# Refining a minibinder along a β-strand of FdhD

The binder covered a patch near the C-terminus of the sulfur carrier protein FdhD, made up of a β-strand, its flanking loops and part of a nearby helix. Every structure and binding outcome below was computed rather than measured.

Target sequence: MDRSFSARAADGSPKNERVAVEEPLQITLDGCPIAVVMRTPGHDLDLVRGFLVTEGILPSLTGIRRIDDEAVPNHLRVFLSDEAAFDPTRLQRHLFSASSCGICGKASIDRIVADFPPIPHPPRFPPSALLQAPDRLRAAQTTFATTGGLHGVGLFEASGSLLACREDIGRHNAVDKLIGHALAHELPLAESFLLVSGRVSFEIMQKALGARIPLVAAISAPSSLAIEFAQASGQSLVGFLRPPRFNVYAGELRD

Starting binder, 64 residues: MYDLILKTNTGTRTYFPGISEESLLRTIEEAENWDPNDPDHPILDPFRDDPDVTFRVLSIRPSQ

The binder's second strand paired with the target strand through backbone hydrogen bonds, from Arg13 to target Val248 and from Tyr15 to target Phe246. A binder loop carrying Ile43, Pro46 and Phe47 met target Arg245, Phe240 and Asn247, respectively. All replacements were in the binder, and each mutant was built from and compared with the incumbent, the best design up to that point.

## 1. T12L

T12L ranked worse than the starting design, which stayed the incumbent. Thr12, in the pairing strand, had rested against target Tyr249, whereas the mutant could not be placed reliably on FdhD. Leucine lacks threonine's β-branch and may have supported the strand less well.

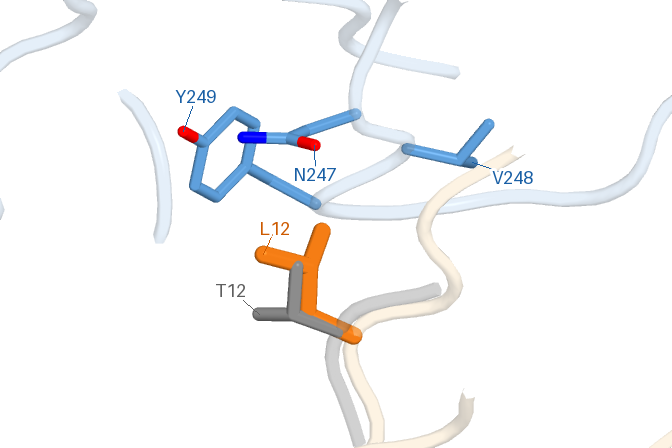
T12L overlaid on the earlier design's pose, with the old side chain gray, the new one orange, and target Asn247, Val248 and Tyr249 blue. In every panel, a dashed line is a polar contact in that particular model; the text counts only contacts that most of the models share.

## 2. T14S

T14S was predicted to strengthen binding greatly, and this mutant became the incumbent. The replacement removed a methyl group midway along the pairing strand but kept the hydroxyl. Both residues hydrogen-bonded to target Asn247, so the contacts did not explain the gain.

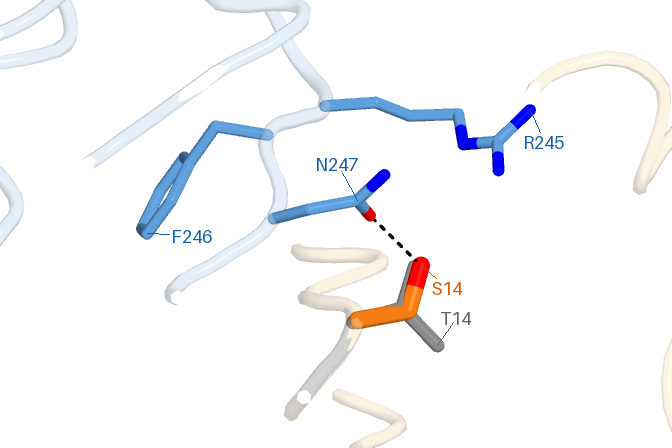
T14S beside target Arg245, Phe246 and Asn247.

## 3. T12I and P46E

Together, T12I and P46E ranked better, and both were carried forward. Ile12, β-branched like threonine, kept the contact with target Tyr249 and added one with Asn247. In the binder loop, Glu46 lay against target Phe240 as proline had, while forming a salt bridge with Arg245 and a hydrogen bond to Asn247. Binder Pro17 also regained its contact with target Leu131. A carboxylate suits a site beside arginine, but this mutant alone could not apportion the credit.

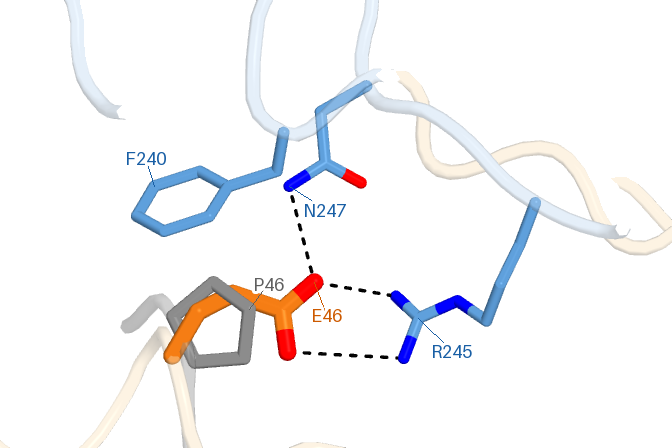
P46E with target Phe240, Arg245 and Asn247.

## 4. R13L and E46P

Predicted binding fell sharply with R13L and E46P, and neither was kept. Leu13 preserved the strand's backbone bond to target Val248 but lost arginine's packing there, its hydrogen bond to the Gly251 backbone and its salt bridge with Glu252. Pro46 retained only the contact with target Phe240. A salt bridge between binder Arg61 and target Asp255 also disappeared.

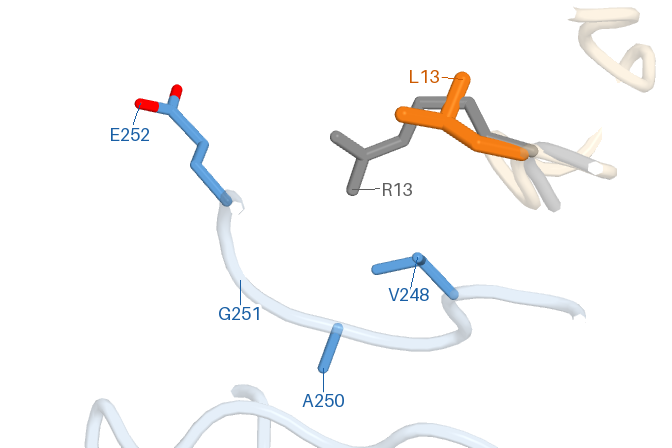
R13L near target Val248, Ala250, Gly251 and Glu252.

## 5. S14Q and F47S

The mutant carrying S14Q and F47S ranked far worse and was dropped. In the incumbent, Ser14 hydrogen-bonded to target Arg245 as well as Asn247, whereas Gln14 only grazed Phe246 and Asn247. Shrinking loop residue Phe47 to serine removed its packing against target Asn247, and binder Glu46 lost its salt bridge and hydrogen bond. Either replacement could have unsettled this shared site.

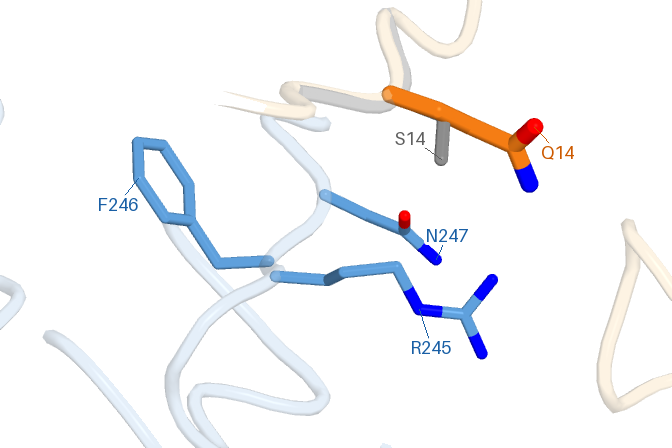
S14Q alongside target Arg245, Phe246 and Asn247.

## 6. R13T

R13T was predicted to weaken binding, so Arg13 stayed. Threonine kept only the backbone bond to target Val248. Elsewhere, binder Phe47 and Arg61 lost their contacts with target Asn247 and Asp255. Although threonine suits strands, it probably could not replace the long, positively charged side chain that had reached target Gly251 and Glu252.

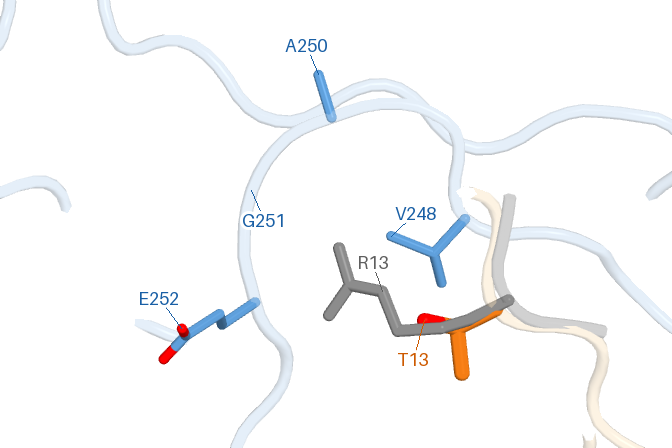
R13T with target Val248, Ala250, Gly251 and Glu252.

## 7. E46F

E46F ranked worse and was set aside. The ring lay against target Phe240 and Arg245 but could make neither glutamate's salt bridge with Arg245 nor its hydrogen bond to Asn247. Binder Arg61 again parted from target Asp255. Packing alone seemed a poor trade for polar bonds at this loop position.

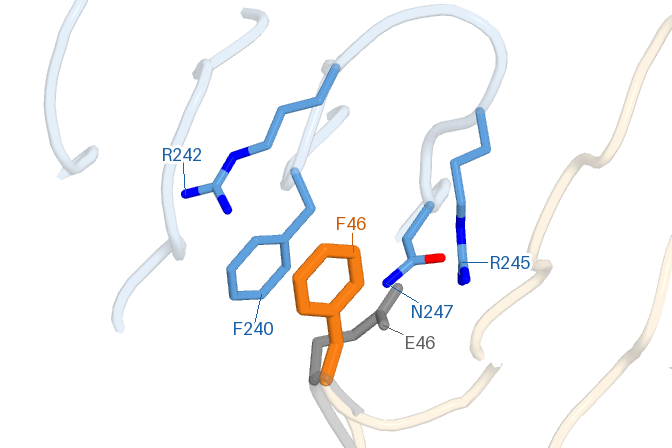
E46F among target Phe240, Arg242, Arg245 and Asn247.

## 8. Y15F and F47T

Combining Y15F with F47T was predicted to diminish binding severely, and the incumbent stood. Binder Tyr15 had nestled against target Phe246, Val248 and Leu253, and binder Phe47 against Asn247. The mutant yielded no trustworthy binding arrangement, leaving it unclear whether the missing hydroxyl in the strand, the missing ring in the loop or both were responsible.

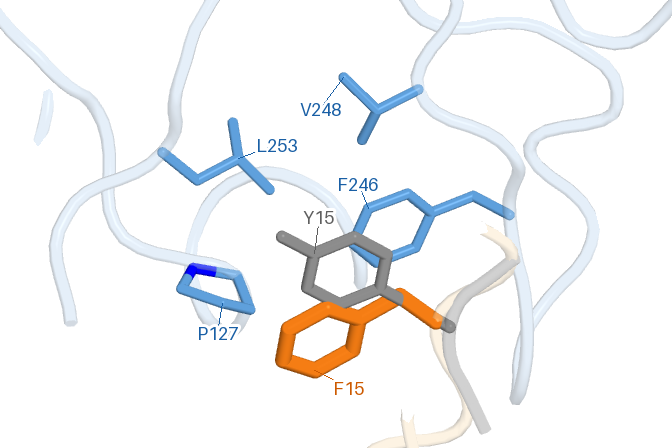
Y15F near target Pro127, Phe246, Val248 and Leu253.

## 9. Y15W and E46P

Y15W with E46P ranked worse, and neither was retained. Trp15 kept tyrosine's contacts and also reached target Pro127. Pro46 touched target Phe240 and Arg245 but gave up glutamate's polar bonds, and binder Arg61 lost its salt bridge. The loop change may have masked tryptophan's own effect, which remained unknown.

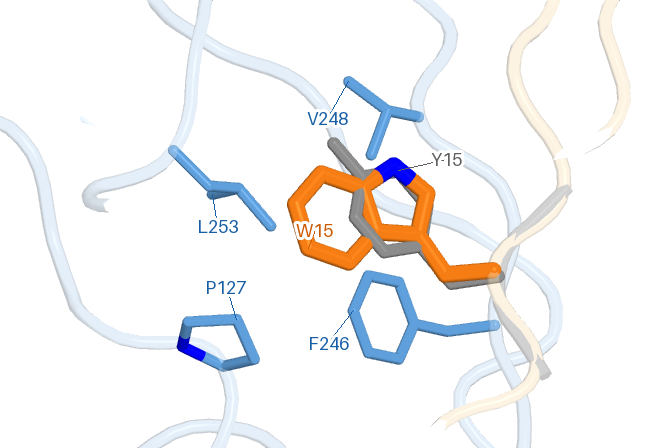
Y15W with target Pro127, Phe246, Val248 and Leu253.

## 10. R61T

R61T left predicted binding about the same and was not adopted. Arg61, on the binder's third strand, had formed a salt bridge with target Asp255, while threonine made no lasting contact. That bridge therefore seemed dispensable, and its loss probably did not explain the earlier declines.

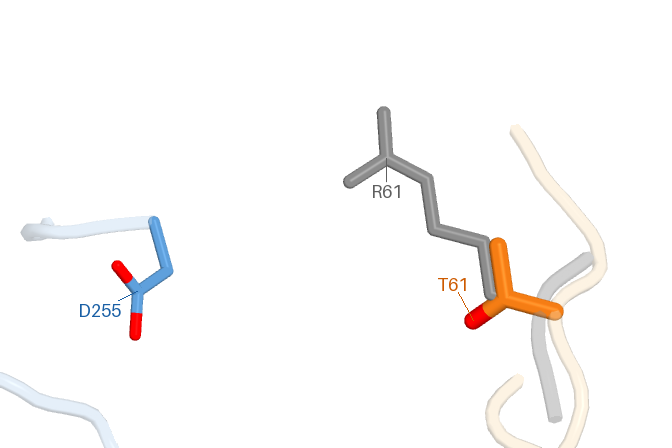
R61T and target Asp255.

## 11. S14Q

On its own, S14Q ranked far worse, so serine stayed. The hydrogen bonds to target Arg245 and Asn247 gave way to glancing contact with those residues and Phe246. Glutamine can form hydrogen bonds too, but its longer side chain may have put the amide out of position. A large drop thus did not require F47S.

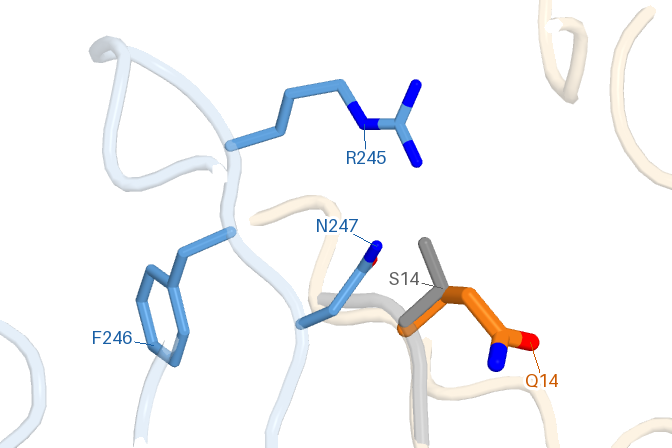
S14Q next to target Arg245, Phe246 and Asn247.

## 12. P17I and T27V

P17I and T27V were together predicted to boost binding, giving a new incumbent. Pro17, in the pairing strand, had touched target Leu131 and Pro244. Ile17 still packed against Leu131 and now formed a backbone hydrogen bond with Pro244, which binder Ile19 also came to touch. Proline has no backbone NH, so replacing it plausibly extended the strand pairing. Position 27, in the binder's first helix, had no persistent target contact before or after, but a contribution through the fold could not be excluded.

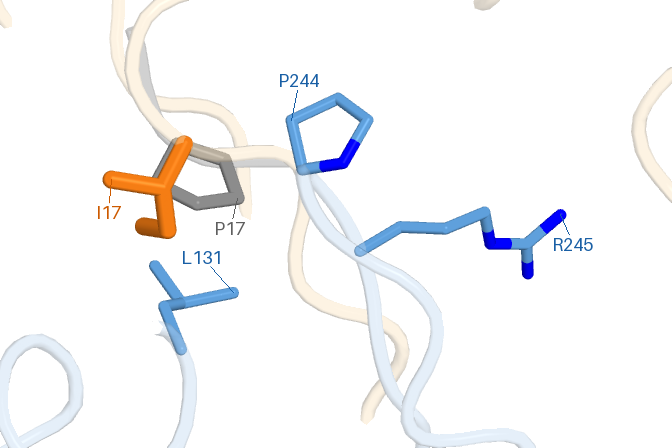
P17I beside target Leu131, Pro244 and Arg245.

## 13. S14I

S14I ranked about level with the incumbent, which was retained. Isoleucine exchanged serine's hydrogen bonds for packing against target Asn247, while binder Ile12 and Phe47 lost their contacts with that residue. Neither small size nor a hydroxyl therefore seemed essential, and the poorer showing of threonine remained unexplained.

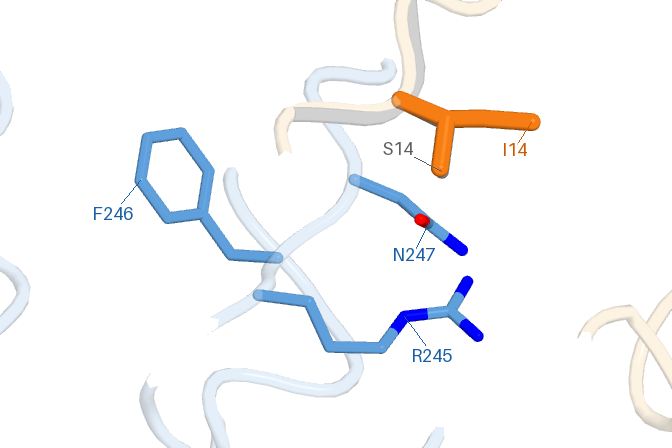
S14I with target Arg245, Phe246 and Asn247.

## 14. F16E

A large loss of predicted binding followed F16E, and it was discarded. Phe16, in the pairing strand, had lain against target Arg245, but no dependable complex emerged for the mutant. Glutamate might seem a natural partner for arginine, yet it removed the ring's broad packing surface and may have repelled binder Glu46, which already engaged Arg245.

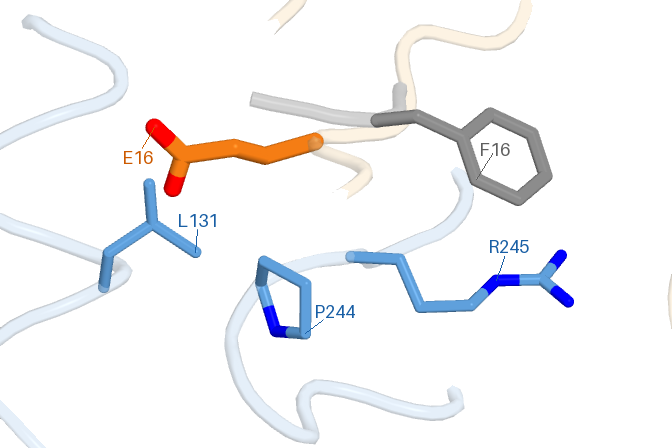
F16E overlaid on the earlier design's pose, with target Leu131, Pro244 and Arg245.

## 15. Y15Q and L44Y

The pair Y15Q and L44Y ranked worse and was not kept. Gln15 held its backbone bond and packing with target Phe246 but lost Val248 and Leu253, nonpolar residues probably better covered by a ring. In the binder loop, Leu44 had brushed target Arg245, whereas Tyr44 found no stable partner. Binder Ile43 lost its bond to target Arg245, and binder Glu46 and Phe47 lost their hold on Asn247. The effects of the two replacements could not be separated.

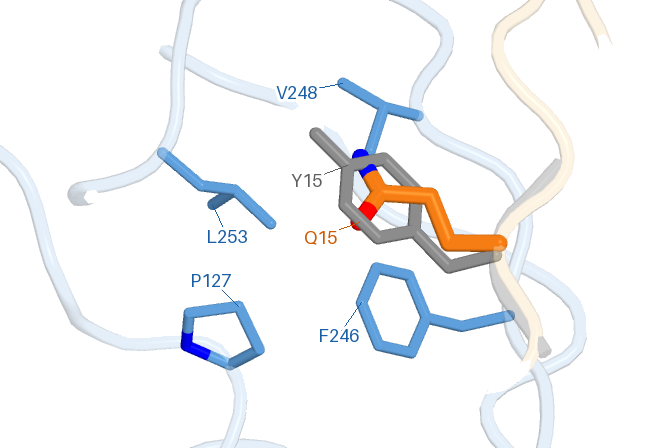
Y15Q beside target Pro127, Phe246, Val248 and Leu253.

## 16. L58E

Predicted binding was essentially unchanged by L58E, so leucine stayed. Neither residue engaged the target from this third-strand position, which may explain the tolerance. Binder Ile12 and Arg13 lost packing against target Asn247 and Val248, respectively, at no evident cost.

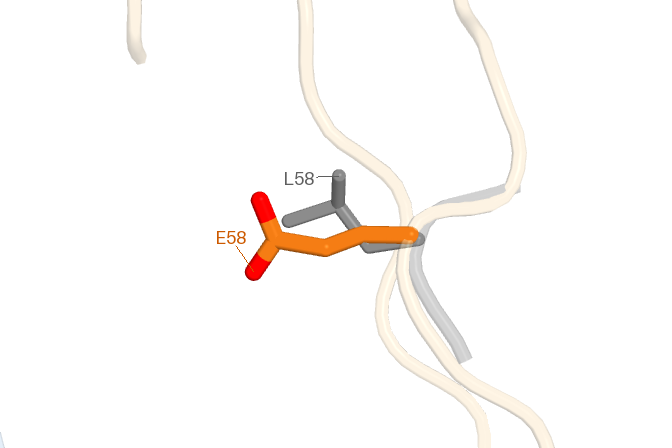
L58E, with no target residue close enough to be drawn.

## 17. E46Y

E46Y was predicted to diminish binding, and glutamate was retained. Tyrosine rested against target Phe240 and Arg245 and hydrogen-bonded to Arg242. This apparently did not repay the loss of glutamate's salt bridge and its bond to target Asn247, along with the bond from binder Ser14 to Arg245.

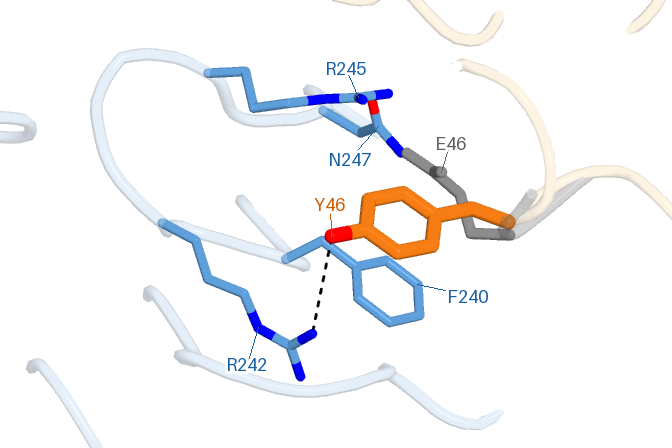
E46Y among target Phe240, Arg242, Arg245 and Asn247.

## The final design and what FdhD wants from a binder

Mutant 12 was the best overall, carrying T12I, T14S, P17I, T27V and P46E. It ranked far better than the start, and its interface was predicted with confidence.

Final sequence: MYDLILKTNTGIRSYFIGISEESLLRVIEEAENWDPNDPDHPILDEFRDDPDVTFRVLSIRPSQ

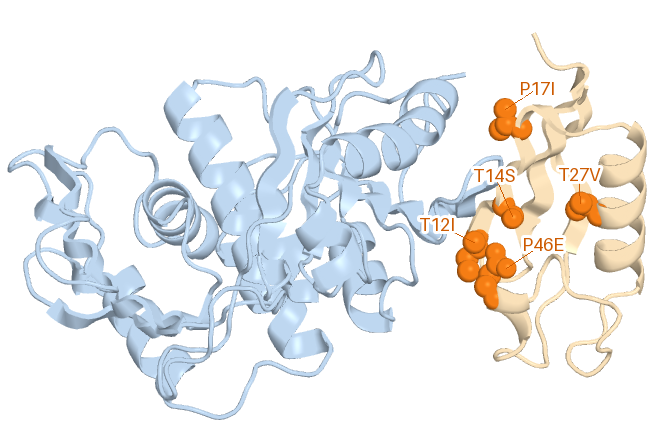
The whole final complex, with the target pale blue, the binder pale orange and the side chains that differ from the start as orange spheres.

The predictions favored a binder strand whose backbone paired with target Pro244, Phe246 and Val248. Along it, they favored arginine at 13 to reach target Gly251 and Glu252, tyrosine at 15 over the nonpolar patch of Phe246, Val248 and Leu253, and phenylalanine at 16 against Arg245. Serine suited position 14, with isoleucine about equal. Isoleucine also appeared to suit 12 and 17, although it, like every replacement at 15 and 47, was tested only alongside another change. In the binder loop, the preferred arrangement was glutamate at 46, bonded to target Arg245 and Asn247, with Phe47 beside it.

The predictions argued against leucine at 12, threonine at 13, glutamine or threonine at 14, glutamate at 16, and phenylalanine or tyrosine at 46. Binder positions 58 and 61 tolerated the changes tried, suggesting that the pairing strand and its neighboring loop carried the interface.